Researcher: The target is acyloxyacyl hydrolase from Burkholderiales, possibly a single domain of it: MALKTRRPHGTRTLTVGLSWDLPYRWQLGPGELSSFLEASYAYWQIQSADRAGLSHLSQLALVPVLRYRPADGASPWFFETGLGVTATSSVYKTRQKSFSTSFNFSTHLAVGRSFGEQRRHEIALRLEHFSNAGIKHPNPGENFVQIRYARRF

The starting minibinder is: DDSPIREFFQITLFSDEDPGGEAIVILIIPDENKKGNLVIIIAYVKVTKDKDGFLSVYLDINEYEVEADN

Backbone model:
Amino acid sequence: MALKTRRPHGTRTLTVGLSWDLPYRWQLGPGELSSFLEASYAYWQIQSADRAGLSHLSQLALVPVLRYRPADGASPWFFETGLGVTATSSVYKTRQKSFSTSFNFSTHLAVGRSFGEQRRHEIALRLEHFSNAGIKHPNPGENFVQIRYARRF
Amino acid sequence: DDSPIREFFQITLFSDEDPGGEAIVILIIPDENKKGNLVIIIAYVKVTKDKDGFLSVYLDINEYEVEADN
């Protein structure tokens, strides 16, 4: 009990998913843009008003993503931006804020690096924002800093 | 061969309610080229908020190969 009462925790999530490369590619300055589509499931743990209690949501998401790799696509580093749609099992509420919709847009920026043969493994840091873009109020939005591991099959 | 499909796993380290902080994420994966070996990836993440509420995020990633006994 005492460990959970020292300070409030933010929302924590665990996400699993798949991505599929899309055929759209472009040159942009000294690098290459590529595209892919993500589909995911996430489990959200949310700090309830009770210090010892947690609430939870399930989320489904579908997110088109653009990826940029410097050095004509040869760099192990990459940057991403995406804009997609999400749905949660109920309306998201924390101690500090209440959403009004179970449907929300997701937008994100990421930086990451590939490892291994054929750049099969990836790790990325993602800054992700959720909101309904003002379709309905309240619409306070939520921001996450996330870490991600991905691998090619 | 390069599959067009990736699987991914993702966790939230920080949300709006957090004041900032540091995290170390350790990934341990099998080495595809050397049976029995492991690859360890250590990611250090630091999030700070300045006096204007502006968010700064720092990332440092290191990769190590380790031989595992059979």

Modeller: All structures and effects on binding here are computed, not measured.

Researcher: How does binding shift, if at all, with Q10N in the binder?

Modeller: It isn't predicted to shift, so the starting design remains the reference. Gln10, on the binder's first strand, hydrogen-bonds to the target's Gln146 and Arg148. The shorter Asn loses both bonds but keeps its backbone pairing with the target's Thr15, suggesting those bonds are dispensable.

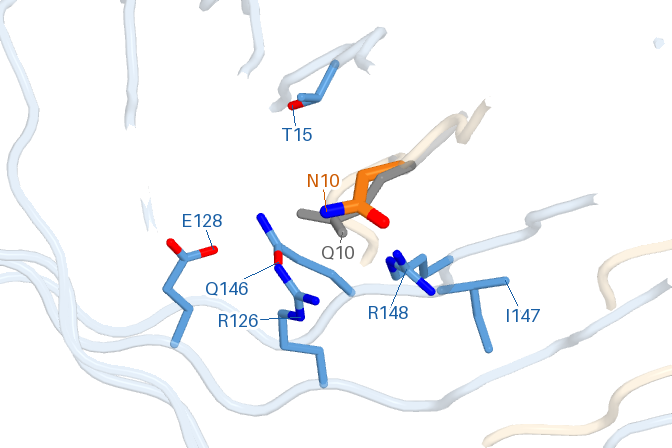
Q10N near the target's Thr15, Gln146 and Arg148, with the old side chain gray, the new one orange and target residues blue. The close-ups each come from a single predicted structure, whose polar contacts are dashed; the text goes by what most predictions agree on, which may be fewer bonds.

Researcher: How does E7D alter recognition of the target?

Modeller: Predicted recognition is unchanged. Though shorter, Asp keeps this first-strand position's salt bridge and backbone pairing with the target's Arg151, so either acid seems to serve.

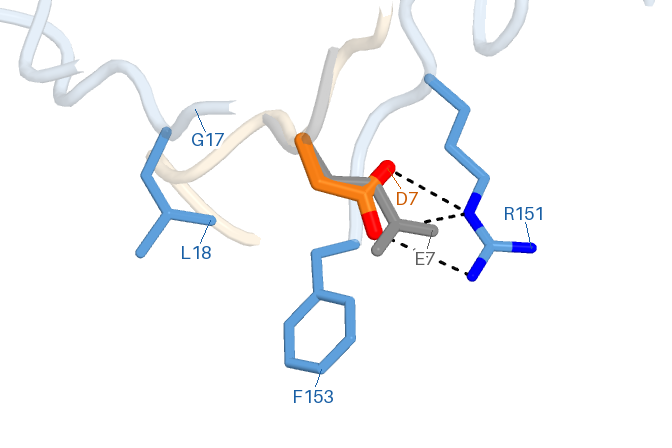
E7D beside the target's Arg151 and Phe153.

Researcher: Your verdict on R6Q/Q10W/S15T: tighter, looser or the same?

Modeller: Much looser, in the prediction. All three lie on the first strand. Gln6 gives up arginine's salt bridges to the target's Asp21 and Glu122. Trp10 spreads onto the target's Glu38 and Arg126, while Thr15 trades a hydrogen bond to the target's Thr11 for one to Glu142. The lost charge is a plausible cause, but isn't isolated.

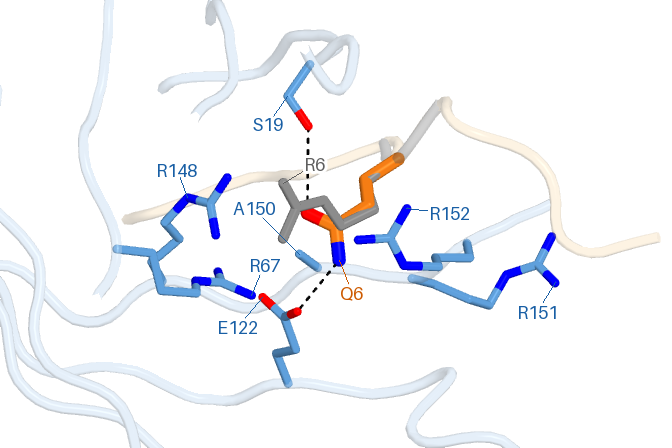
R6Q among the target's Ser19, Glu122, Arg151 and Arg152.

Researcher: Would binding suffer with I61M?

Modeller: No, it is expected to hold steady. On the fourth strand, Met keeps isoleucine's contact with the target's Ile123 but leaves Phe115. The binder's Ile29 and Val39 pick up that ring, perhaps compensating.

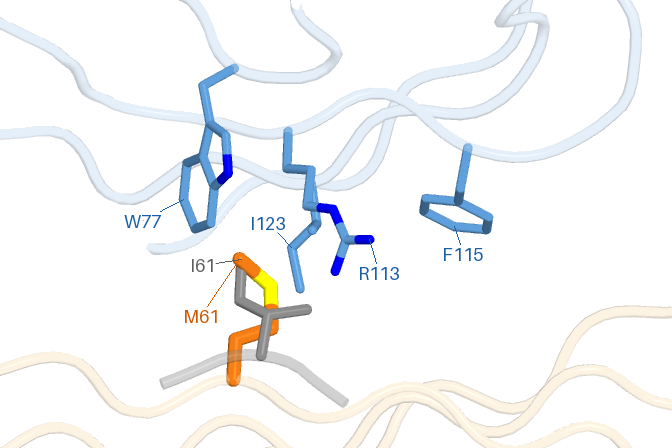
I61M near the target's Phe115 and Ile123.

Researcher: Does binding move with F9V/L27Y/E63M?

Modeller: Not appreciably, by prediction. Val9 keeps its backbone pairing with the target's Tyr149 and packs there instead of on Val16. Tyr27, on the second strand, still touches the target's Ile123 and Tyr149, and Met63, on the fourth, still touches Phe115. The hydrophobic contacts largely survive.

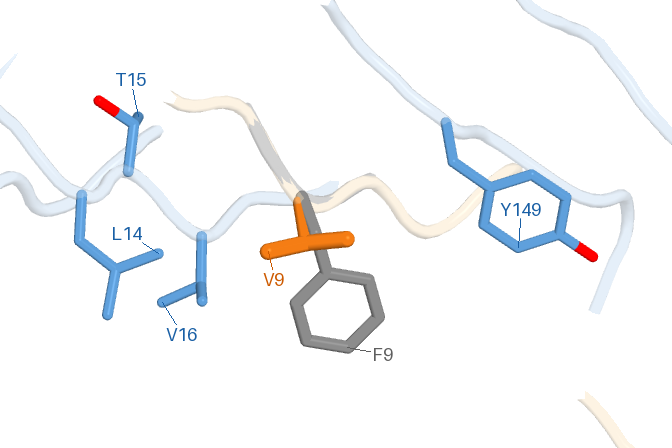
F9V near the target's Val16 and Tyr149.

Researcher: What does L13Y do to recognition?

Modeller: Modelled recognition worsens. Leu13, on the first strand, packs against the target's Ile147. Tyr keeps the backbone pairing with the target's Val145 and adds a backbone bond to Arg12, but finds no packing. Its large, polar-tipped ring probably suits this hydrophobic spot poorly.

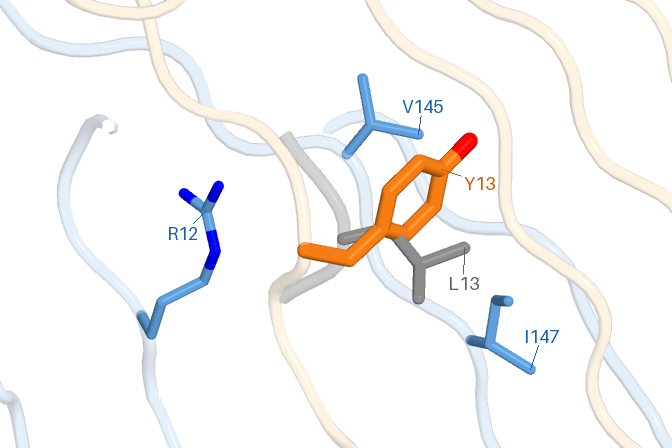
L13Y near the target's Arg12, Val145 and Ile147.

Researcher: Is D2W/Q10L/E63F tighter, looser or the same?

Modeller: About the same, as computed. Near the binder's N-terminus, Trp2 reaches the target's Trp20, while neighbouring Ser3 and Pro4 lose backbone bonds. Leu10 replaces hydrogen bonds with packing, and Phe63 adds the target's Arg113 and Ile123. Gains and losses may cancel.

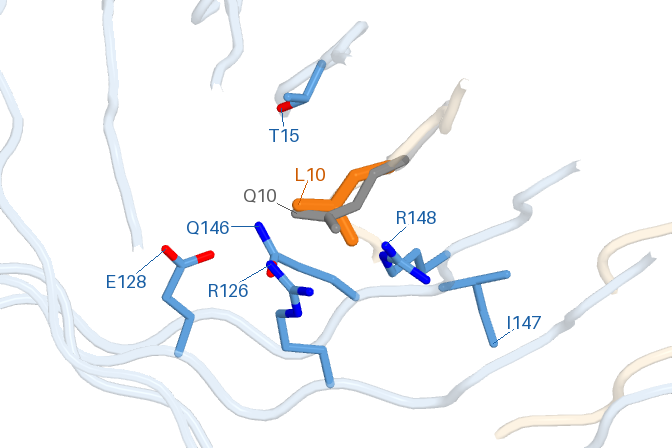
Q10L near the target's Thr15, Arg126, Gln146 and Arg148.

Researcher: Would E32K harm binding?

Modeller: No, predicted binding improves, and this mutant becomes the reference. On the second strand, Glu32 had a salt bridge to the target's Arg120 and a hydrogen bond to His121. Lys instead lies against the target's Arg151, despite their like charges, and the binder's Pro30 gains a backbone bond to that arginine. A local rearrangement may help, but the contacts don't clearly explain the gain.

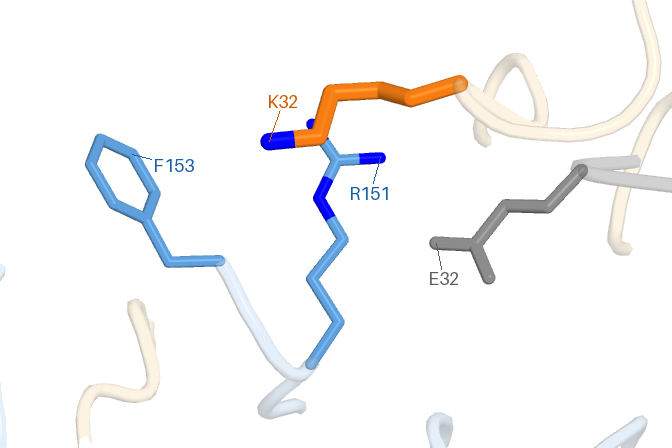
E32K near the target's Arg151 and Phe153, with the old binder laid onto the new pose.

Researcher: Which way, if any, does R6S/Q10W/N33Q shift binding?

Modeller: Sharply downward, in the model. Ser6 retains only backbone pairing with the target's Ser19, losing both salt bridges. Trp10 again reaches the target's Glu38 and Arg126, and Gln33 loses asparagine's hydrogen bond to Arg120. Both mutants that neutralise position 6 also carry Trp10, so either change could be responsible.

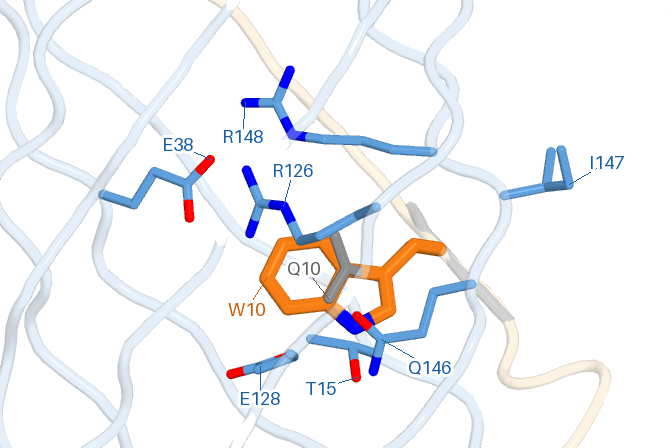
Q10W among the target's Thr15, Glu38, Arg126, Gln146 and Arg148.

Researcher: How is recognition affected by P4F/E17K/E63D?

Modeller: It is predicted to worsen greatly. Phe4 adds packing on the target's Trp20, and Asp63 keeps a salt bridge to Arg113. In the loop after the first strand, Lys17 loses glutamate's contacts with the target's Thr94 and Gln96, touching only Gly10. A positive charge near the target's Lys97 may be unwelcome, though the three effects can't be separated.

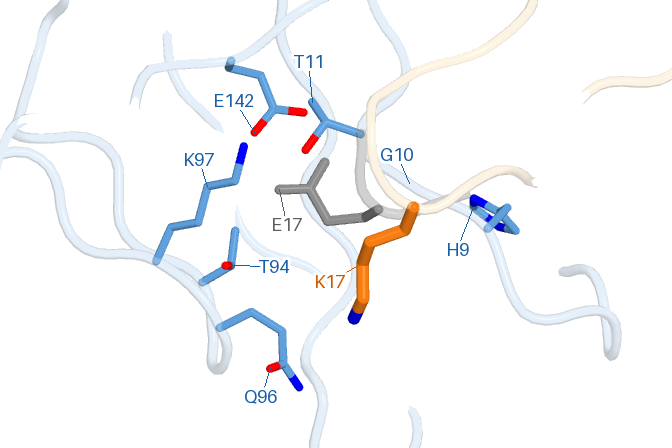
E17K near the target's Gly10, Thr94, Gln96 and Lys97.

Researcher: And the verdict on D16Q?

Modeller: Looser, by prediction. In that same loop, Asp16 forms a salt bridge with the target's Lys97 and a backbone bond to Glu142. Neutral Gln loses both while keeping its bonds to the target's Asn143, suggesting that the short acidic side chain helps anchor the loop.

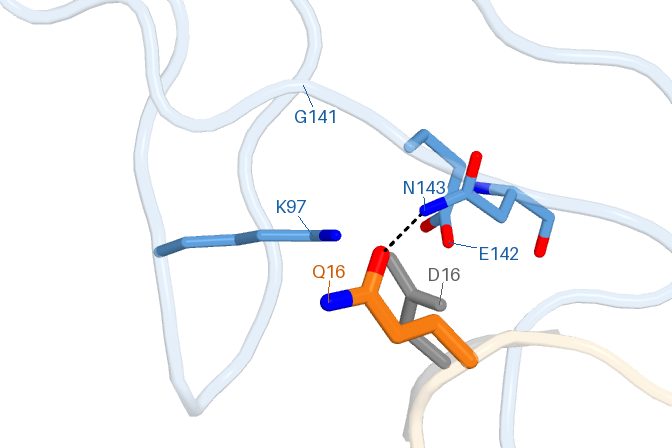
D16Q beside the target's Lys97, Glu142 and Asn143.

Researcher: If L59F were made, would binding suffer?

Modeller: No, it is expected to improve, giving a new reference that also retains E32K. On the fourth strand, Leu59 touched only the target's Leu125. Phe reaches Val111 as well, probably covering this hydrophobic surface more fully.

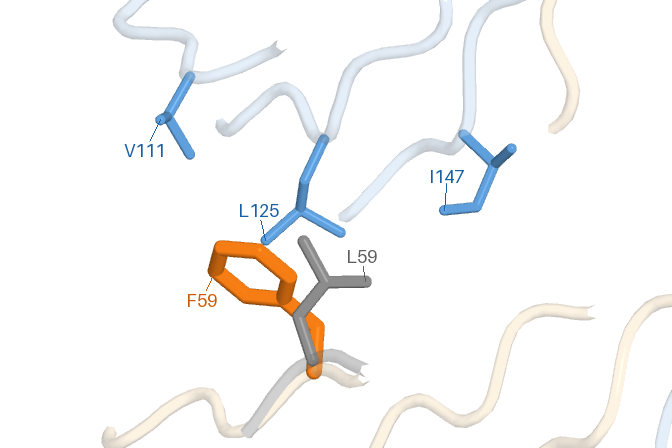
L59F against the target's Val111 and Leu125.

Researcher: Is there any shift with P4Q/R6K/K34R?

Modeller: None to speak of is predicted. Gln4 keeps its backbone bond to the target's Asp21, and Arg34, in a loop, keeps the salt bridge to Glu117. Lys6 loses the bridge to the target's Asp21 but preserves the one to Glu122, so a long positive side chain may be enough there.

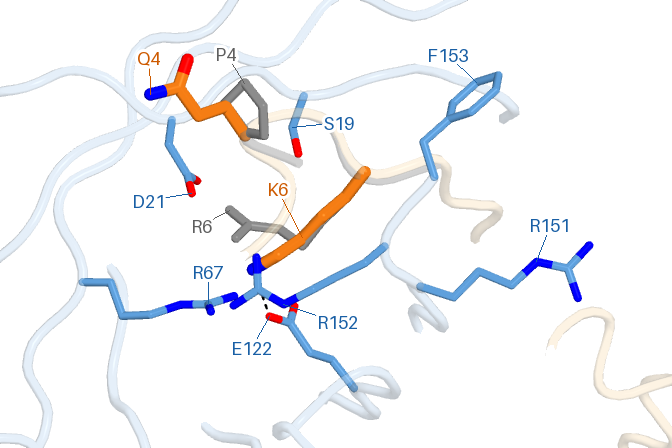
R6K and P4Q near the target's Ser19, Asp21 and Glu122.

Researcher: How does L13V alter recognition?

Modeller: Computed recognition is unchanged. Val loses contact with the target's Ile147, as Tyr did, but packs on Val145 instead. This position appears to want an aliphatic side chain that can settle on either neighbour.

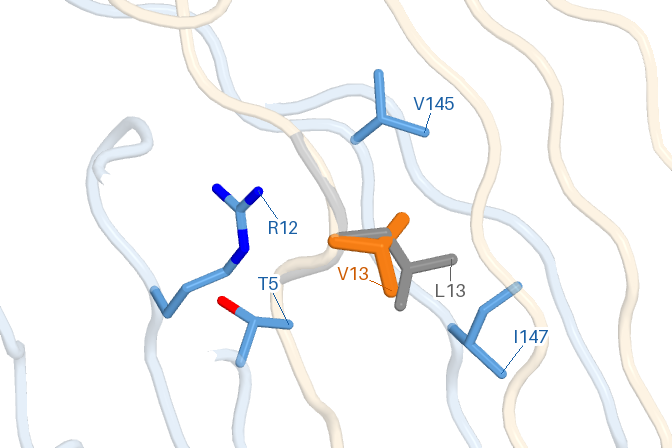
L13V near the target's Val145 and Ile147.

Researcher: Tighter, looser or the same for E22M?

Modeller: Far looser, as modelled. Glu22, on the second strand, only grazes the target's Arg6, and Met makes no lasting target contact. Elsewhere, the binder's Pro30 loses its bond to the target's Arg151, and Asp31 its salt bridge to Arg120. The effect may be indirect; the local contacts don't explain its size.

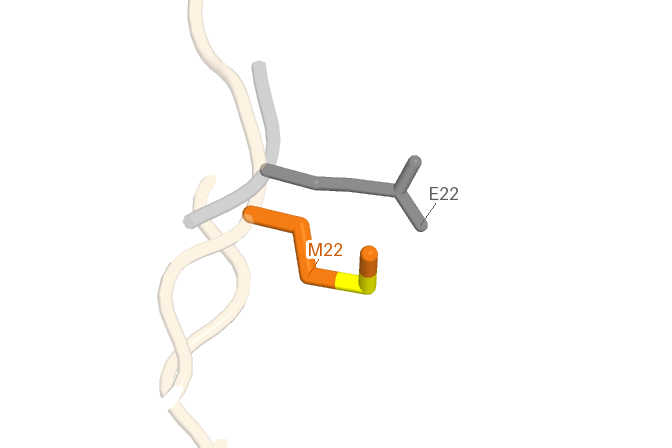
E22M, with no target residue close enough to be drawn.

Researcher: Would F8W/F9Y/I61M weaken binding?

Modeller: Yes, predicted binding suffers. Phe8 lies over the target's Gly17 and Ala150, whose small size leaves room for a ring. Trp keeps those contacts and adds others, but may be too bulky. Tyr9 moves its packing from the target's Tyr149 to Val16, and Met61 still touches Ile123. I61M alone was neutral earlier, which points tentatively to the aromatic mutations.

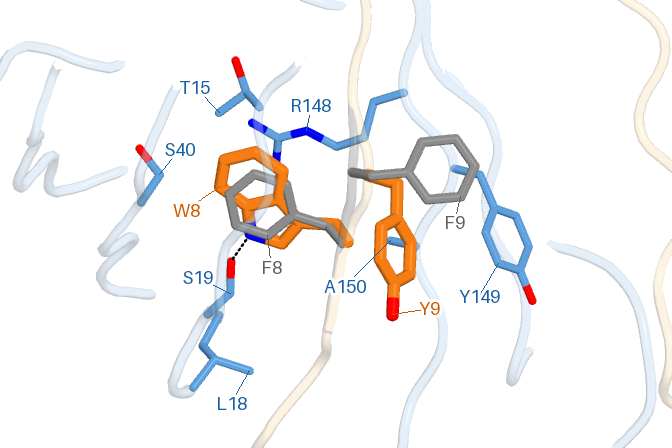
F8W and F9Y near the target's Leu18, Ser19, Tyr149 and Ala150.

Researcher: How does binding shift with P19E/K34E/A43V?

Modeller: Upward, in the prediction, so this becomes the reference. Loop position 19 has no stable target contact before or after. Glu34 replaces a salt bridge to the target's Glu117 with a backbone bond, bringing like charges close. On the third strand, Ala43 hardly reached the target's Ile147, whereas Val packs on Phe115 and Ile123. That hydrophobic contact is an appealing explanation, but no mutant isolates it.

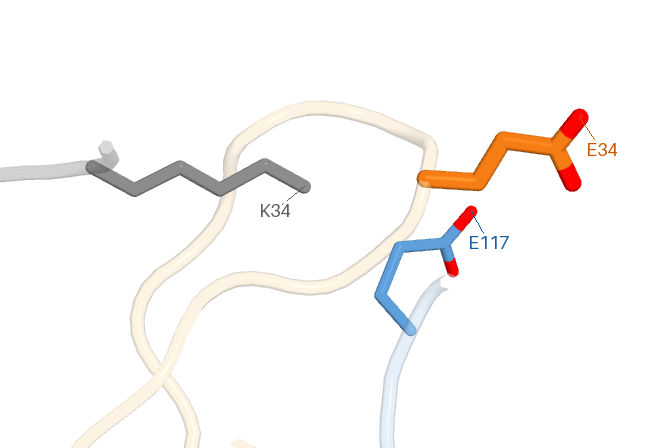
K34E beside the target's Glu117, with the old binder laid onto the new pose.

Researcher: Which design is best overall?

Modeller: The one carrying P19E/E32K/K34E/A43V/L59F, predicted to bind far better than the start, with a confidently modelled interface: DDSPIREFFQITLFSDEDEGGEAIVILIIPDKNEKGNLVIIIVYVKVTKDKDGFLSVYFDINEYEVEADN

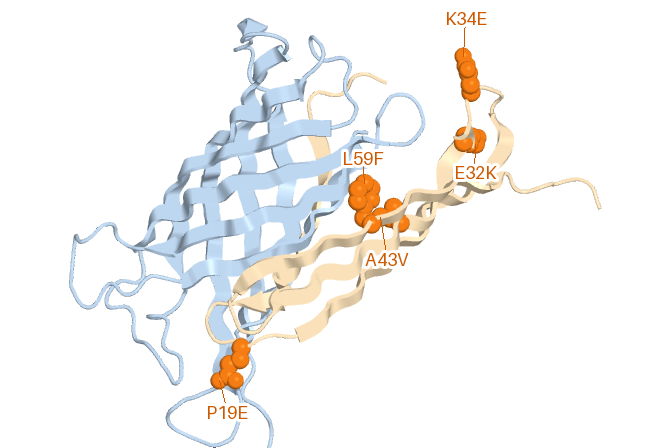
The whole final complex, with the target pale blue, the binder pale orange and side chains that differ from the start as orange spheres.

Researcher: What does this target want from a binder?

Modeller: The predictions favor a first strand whose backbone, from positions 6 to 14, pairs alternately with two target strands, Thr13 to Ser19 and Val145 to Arg151. Along it, they favor Arg or Lys at 6 facing the target's Glu122, an acid at 7 facing Arg151, Phe at 8, and Leu or Val at 13. Position 10 tolerates Gln, Asn or Leu. The following loop does best with Asp16 and Glu17 near the target's Lys97.

The other strands supply hydrophobic cover, including Val43 on the target's Phe115 and Ile123, and Phe59, which in the final model rests on Trp77 and Arg113. Lys32 and Glu22 are also favored, for unclear reasons.

The predictions argue against Tyr13, Gln16 and Met22. Trp at 8 or 10, a neutral residue at 6 and Lys17 are also worth avoiding, though each appears only alongside other mutations.